# Designing a minibinder for CheW

The binder covers a surface of Hyphomicrobiales CheW, a chemotaxis coupling protein, where strands and loops display hydrophobic side chains bordered by charged ones. The 77-residue binder meets it with a short N-terminal strand and its first and fourth helices.

Target sequence: MSGQYDSENLAGGSSSSDSGGKQLVTIRLGNQMIGLPIEKVHDVFFPSNFTPVPLSAEQIAGVLNLRGRIVTIIDLSIIMGLTAVNEEIGERPAVGVICANESYGLLTDTLGEVVTLGDDLFEPNPVNLDPSWAQLSLGTYRLENELLVVLDIDALIETLLKKEAA

Starting binder: NRYLAGMSPELVANFFINEMGDPSIESPEDALEKLESMTEEDLERMLREIDEKDLSEKKKEFMRSMLRSYWEEVKRQ

Structure prediction before any mutation:
């Protein structure tokens, strides 16, 4: 098929990749690039006025009211066993997600741009991926000089809630 | 420095509600309308308002970068 647009239209009518192009919001945790499925991202904010939750797990930075919704701030660096950047929590961008009708703010080190990645770049987790990352990864995308790990937000929150209940 | 390039107008609007604290904006729809009707003069005015905020320089740079990215990618299509 030498690029005939007629068969491109028959194959889905989209950019020929149909749903194969995955849109991800990129963030960094330390040196690791993480992709968040764009359909899960509903807010971006700086959590400047959060209230700590007494006796909560270390990864729960606190809660805040974001436009009338209670949002639980989760420090992803702590969950992933990384050293947090040397910045105050309120200076680190957070990504707002909704899971099971609850609002969470995922604290990051930096926040990048939206990328669209084709299925041909998708790979399973590498064998040597840290086990705690592997449990929370939907897979990886090979970029020019690094891997992007796609975060399983539902698995992350489920794991967090089970640890809090114990 | 291209924060959130490629984001939907709704996400950008929510960010500016969260971070600007403009009392004239009472809803996400108000913020979105303001962004969608933004002129180049509005852009320059909003950039000056960001500069005058009592915020860290890191936050100001993030806000300016996002606003410029929105302007260039959405308004100039």
């Amino acid at each position: 098929m030498s690029g005939q647009y007629d068969s491109e239209n028959l194959a889905g009518g989209s950019s020929s990749s149909d749903s194969g192009g995955k849109q991800l919001v990129t963030i960094r945790l330390g040196n690791q690039m993480i992709g968040l499925p764009i359909e899960k991202v509903h807010d971006v904010f700086f959590p400047s006025n959060f209230t700590p939750v007494p006796l909560s797990a270390e990864q729960i930075a606190g809660v805040l009211n974001l436009r009338g919704r209670i949002v639980t701030i989760i420090d992803l660096s702590i969950i992933m066993g990384l050293t947090a950047v040397n910045e105050e929590i309120g200076e680190r961008p957070a990504v707002g997600v909704i899971c099971a009708n609850e609002s969470y703010g995922l604290l990051t080190d930096t926040l990048g741009e939206v990328v669209t990645l084709g299925d041909d770049l998708f790979e399973p987790n590498p064998v040597n991926l840290d086990p705690s990352w592997a449990q929370l990864s939907l897979g990886t995308y090979r970029l020019e000089n690094e891997l992007l790990v796609v975060l399983d937000i539902d698995a992350l929150i489920e794991t967090l809630l089970k640890k809090e209940a114990a | 420095n291209r924060y959130l390039a490629g984001m939907s107008p709704e996400l950008v609007a929510n960010f500016f509600i969260n971070e600007m604290g403009d009392p004239s904006i009472e809803s996400p729809e108000d913020a979105l309308e303001k962004l969608e009707s933004m002129t180049e003069e509005d852009l320059e005015r909003m950039l000056r308002e960001i500069d005058e905020k009592d915020l860290s320089e890191k936050k100001k740079e993030f806000m300016r970068s996002m606003l410029r990215s929105y302007w260039e990618e959405v308004k100039r299509q």

All structures and binding effects here are predictions from computer-modelled interfaces, not measurements. Each variant is made from the working design, the best one so far.

## 1. M7T and N18P

Binder loop residue M7 rests on target V25 and V114. In the first helix, N18 hydrogen-bonds to target D43, R67 and the V44 backbone. What do M7T and N18P do to binding?

Prediction: They weaken it. The binder sits differently, T7 grazes target Q23 and I38, and P18 has no stable contact. Proline cannot replace asparagine's hydrogen bonds and may distort the helix.

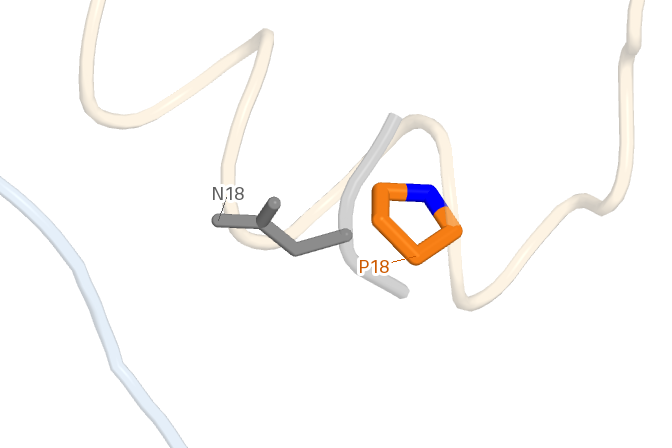
N18P, with the old side chain gray and the new orange; target residues, blue in other close-ups, are too distant to appear. These views use one predicted model apiece and draw its polar contacts as dashes; the description keeps to bonds found in a majority of the models.

## 2. R2M and Y3H

In the binder's N-terminal loop, R2 brushes target G112 and E113, while Y3 lies against target L111. Does the R2M/Y3H variant enhance binding?

Prediction: No, binding is about the same, and the starting design stays. M2 has no lasting contact and H3 only skims target E113, suggesting that these side chains contribute little in this pose.

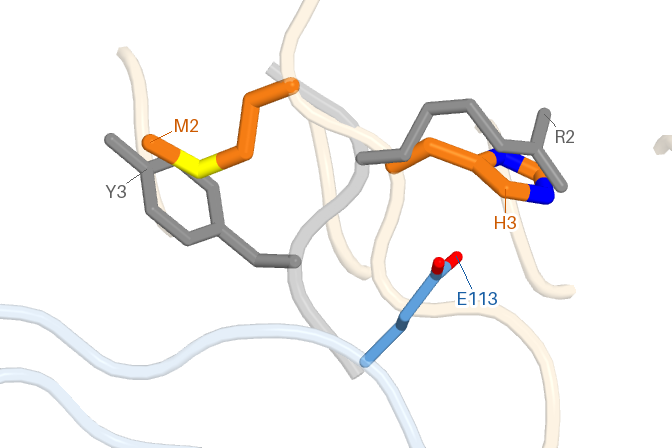
R2M and Y3H, shown with target E113.

## 3. M7P and E72K

Binder M7 contacts target V25 and V114, whereas fourth-helix E72 has no steady partner on CheW. What is the effect of M7P with E72K on binding?

Prediction: Positive. Both enter the working design. P7 only grazes target G112 and E113, but the binder shifts: R2 meets target L117, Y3 pairs backbones with target T116, and L4 moves from target V44 and L111 to V115. Proline may stiffen the loop in favor of this alignment, though E72K could also contribute.

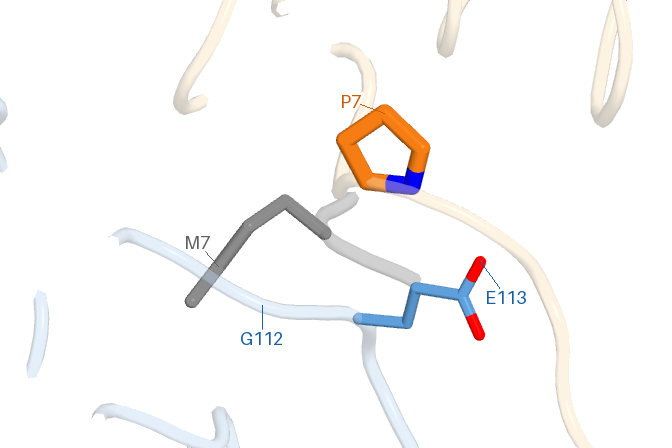
M7P beside target G112 and E113.

## 4. L4G and F62Q

Binder strand residue L4 touches target V115, and fourth-helix F62 nestles among target V44, F46, P93 and L111. Is binding up, down or flat after L4G and F62Q?

Prediction: Down, sharply. Q62 touches target F46 and T110 and hydrogen-bonds to the L111 backbone, while G4 merely brushes target Q23. Binder Y3 and A5 lose their backbone pairing. Shedding hydrophobic surface at both sites probably outweighs the new polar contacts.

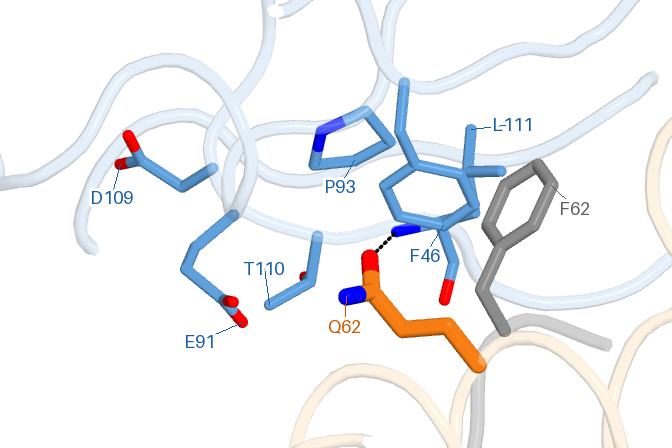
F62Q among target residues including F46, P93, T110 and L111.

## 5. Y3W and N18R

Binder Y3 pairs with target T116, and binder N18 bridges target D43 and R67. What do Y3W and N18R do to binding?

Prediction: They weaken it greatly. W3 finds no stable contact. R18 forms a salt bridge with target D43 but approaches the positive R67. Repulsion, lost hydrogen bonds and a loosened N-terminus may all contribute.

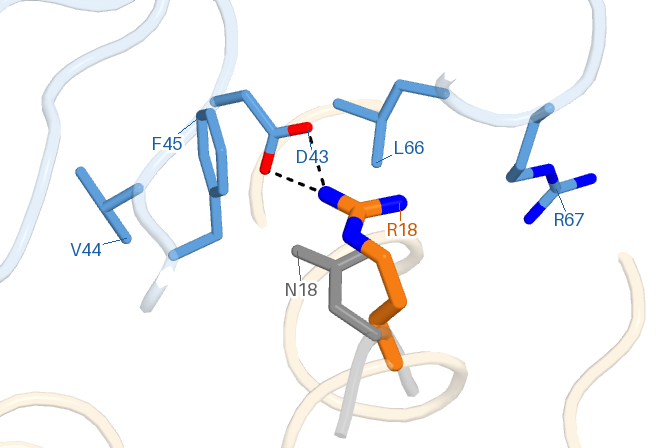
N18R with target D43, V44, F45, L66 and R67.

## 6. G6K and P7M

Binder strand residue G6 pairs backbones with target V114, and P7 skims target G112 and E113. Does the G6K/P7M variant enhance binding?

Prediction: No, it reduces binding. K6 keeps the backbone bond, but M7 does not regain its original contacts, and binder Y3 and A5 come unpaired. This fits the idea that glycine followed by proline helps align the strand.

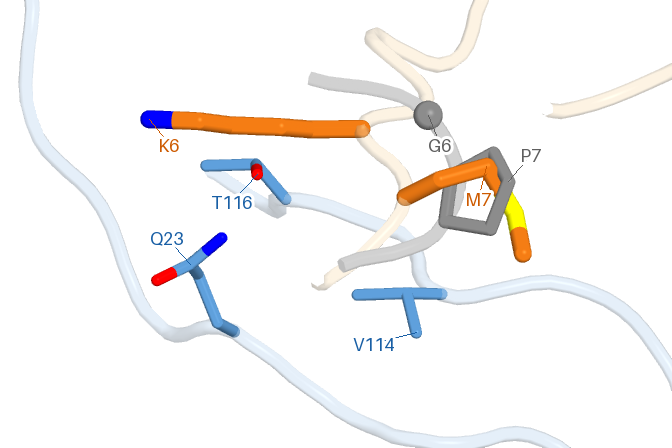
G6K and P7M near target Q23, V114 and T116.

## 7. N1Q and K75Q

Binder N1, at the chain's tip, lightly touches target T116, L117, G118 and L121. Fourth-helix K75 has no stable target contact. What is the effect of N1Q with K75Q on binding?

Prediction: Negative, and strongly so. The binder adopts another pose, with neither glutamine steadily engaged. The faint original contacts do not explain so large a loss.

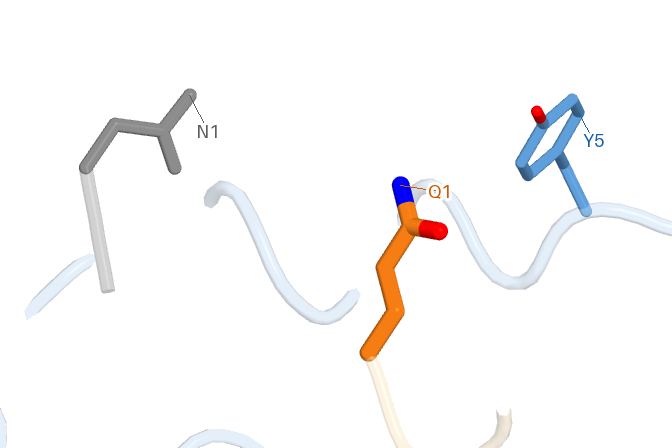
N1Q, shown with target Y5.

## 8. N1I and G6T

Binder N1 lies loosely near target L121, while the G6 backbone bonds to target V114. Is binding up, down or flat after N1I and G6T?

Prediction: Far down. No reliable pose emerges, so the new contacts are unknown. Branched threonine may fit poorly where glycine sits, but its effect cannot be separated from that of N1I.

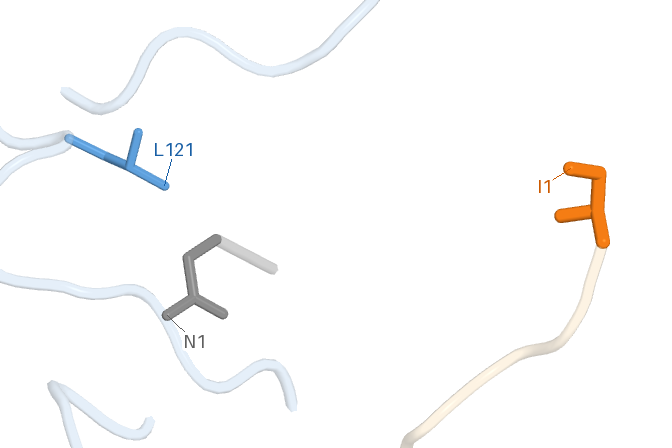
N1I overlaid on the working design's pose, near target L121.

## 9. L4F and G6Y

Along the binder's strand, L4 rests on target V115 and G6 pairs with target V114. What do L4F and G6Y do to binding?

Prediction: They weaken it substantially. F4 moves to target L111, Y6 scarcely reaches target V114, and backbone bonds to target V114 and T116 disappear. The bulky rings probably push the strand out of alignment.

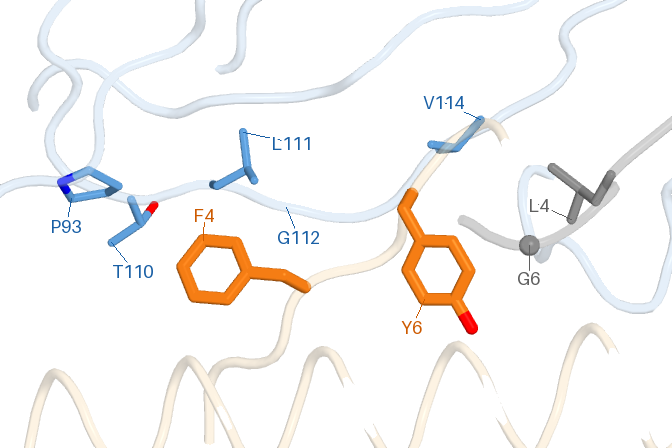
L4F and G6Y with target P93, T110, L111, G112 and V114.

## 10. N18D and F62Y

Binder N18 hydrogen-bonds to target D43, R67 and V44, while binder F62 occupies the hydrophobic patch around target F46. Does the N18D/F62Y variant enhance binding?

Prediction: No, it greatly reduces binding, and the binder cannot be placed with confidence. Aspartate removes a hydrogen-bond donor and brings negative charge near target D43, while tyrosine adds a hydroxyl in nonpolar surroundings. Either could be responsible.

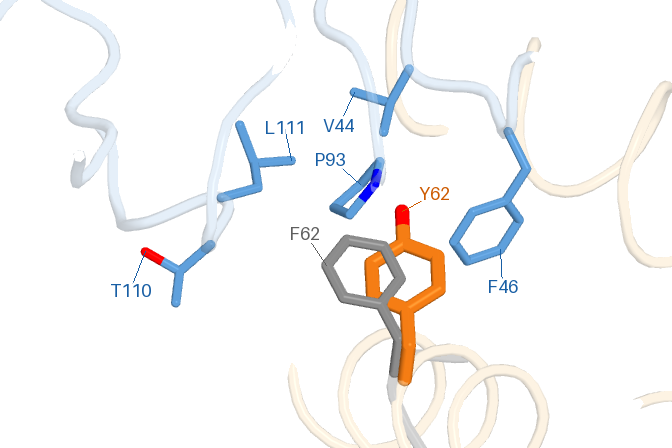
F62Y overlaid on the working design's pose, with target V44, F46, P93, T110 and L111.

## 11. L11A and M66L

Binder L11, in the first helix, sits against target V25, V41, H42 and D43. Fourth-helix M66 touches target L111. What is the effect of L11A with M66L on binding?

Prediction: Strongly negative. The modelled complex has no dependable arrangement. Alanine likely leaves a gap, and branched leucine may not reach where methionine does.

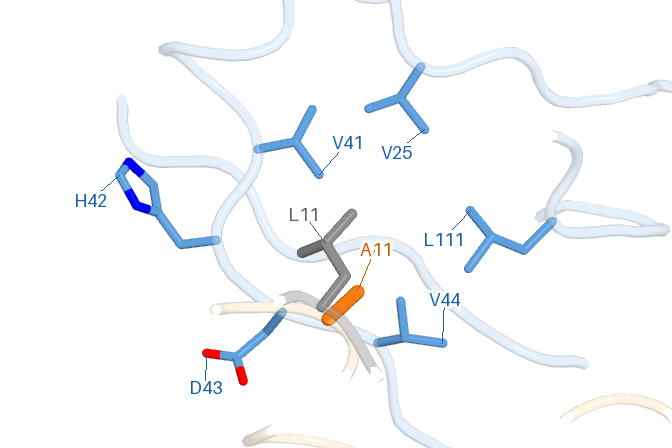
L11A overlaid on the working design's pose, with target residues including V25, V41, H42 and D43.

## 12. F62L and S69P

In the binder's fourth helix, F62 covers target V44, F46, P93 and L111, and S69 grazes target E113. Is binding up, down or flat after F62L and S69P?

Prediction: Down, by a wide margin. L62 retains target F46 and P93 but loses V44 and L111, and P69 makes no lasting contact. Incomplete coverage of the patch and a proline-strained helix are both plausible causes.

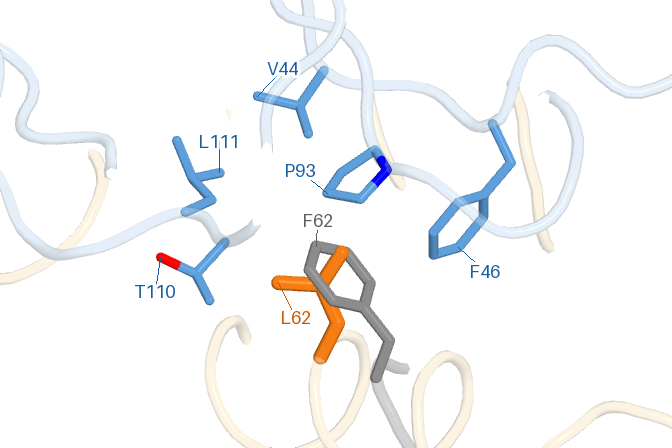
F62L with target V44, F46, P93, T110 and L111.

## 13. P7N and K58T

Binder P7 brushes target G112 and E113, and fourth-helix K58 forms a salt bridge with target E87. What do P7N and K58T do to binding?

Prediction: They weaken it. N7 gains a hydrogen bond to the target V114 backbone, but the salt bridge goes, and binder R2, Y3 and L4 lose their hold on target L117, T116 and V115. Those losses apparently outweigh the gain.

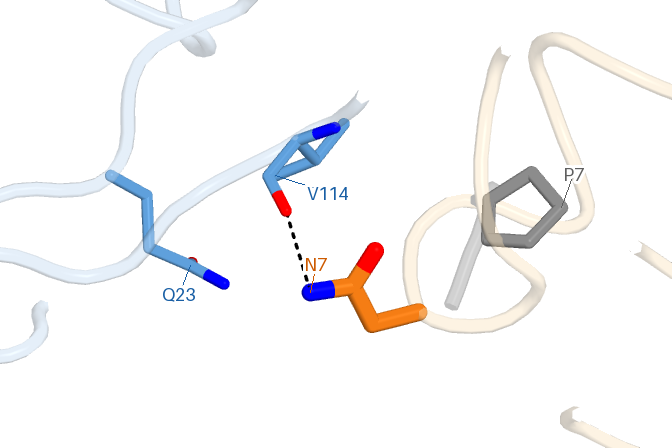
P7N near target Q23 and V114.

## 14. N1H and F15Y

Binder N1 makes glancing contact around target L117, while first-helix F15 presses on target V44 and F46. Does the N1H/F15Y variant enhance binding?

Prediction: No, it reduces binding severely, leaving the pose uncertain. Burying a hydroxyl may be costly, although N1H could matter too, since the earlier variants replacing N1 also fare very poorly.

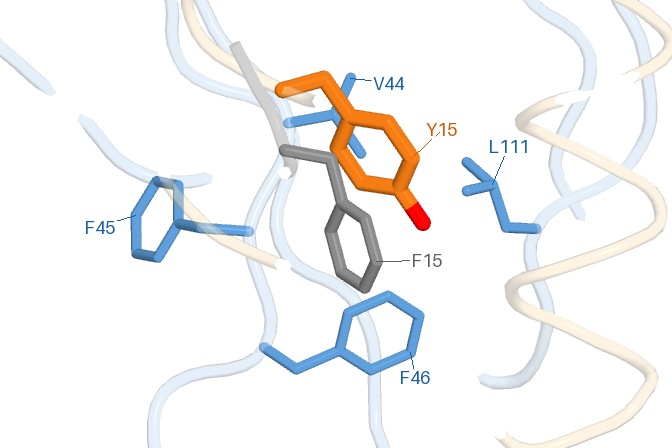
F15Y overlaid on the working design's pose, with target V44, F45, F46 and L111.

## 15. E10R and I17L

In the binder's first helix, E10 has no steady target contact and I17 just reaches target R67. What is the effect of E10R with I17L on binding?

Prediction: Positive. Both join the working design. R10 hydrogen-bonds to the target V41 backbone, and L17 settles against target R67. Binder Y3 takes over target L117 from binder R2 and also meets target L143. The added helix contacts probably help, though neither substitution is tested alone.

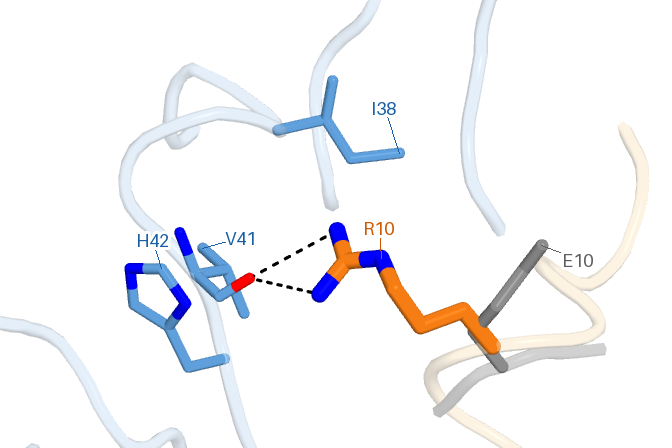
E10R with target I38, V41 and H42.

## What CheW wants from a binder

The best design carries M7P, E10R, I17L and E72K. It has a confidently modelled interface and is predicted to bind far better than the start.

Final sequence: NRYLAGPSPRLVANFFLNEMGDPSIESPEDALEKLESMTEEDLERMLREIDEKDLSEKKKEFMRSMLRSYWKEVKRQ

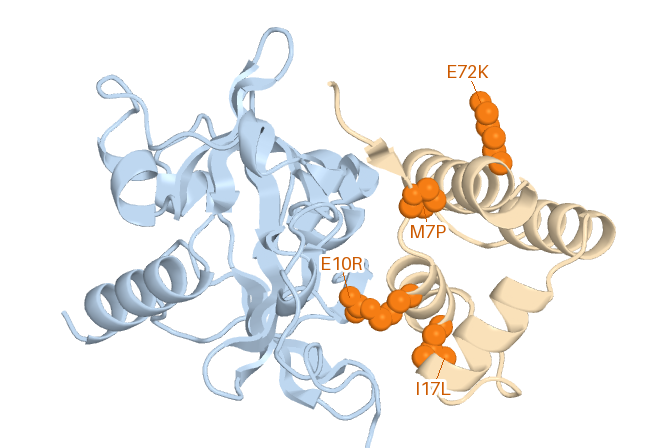
The final complex, with the target pale blue, the binder pale orange and the substituted side chains as orange spheres.

The predictions favor a hydrophobic center: phenylalanines at binder positions 15 and 62 over target V44 and F46, supported by binder L11 and M66. Beside it, they favor a neutral asparagine at 18, able to hydrogen-bond to both target D43 and R67. At the edges, the best design uses R10 to reach the target backbone, L17 to rest on target R67, and K58 and K59 to pair with target E87 and E91. Binder G6 and P7 appear to align the strand along target V114, and N1 seems worth keeping for reasons the contacts leave unclear.

Because substitutions come in pairs, individual preferences remain inferences. Still, the predictions argue against smaller or more polar side chains in the center, charge at position 18, bulky rings in the short strand, and proline within the contacting helices.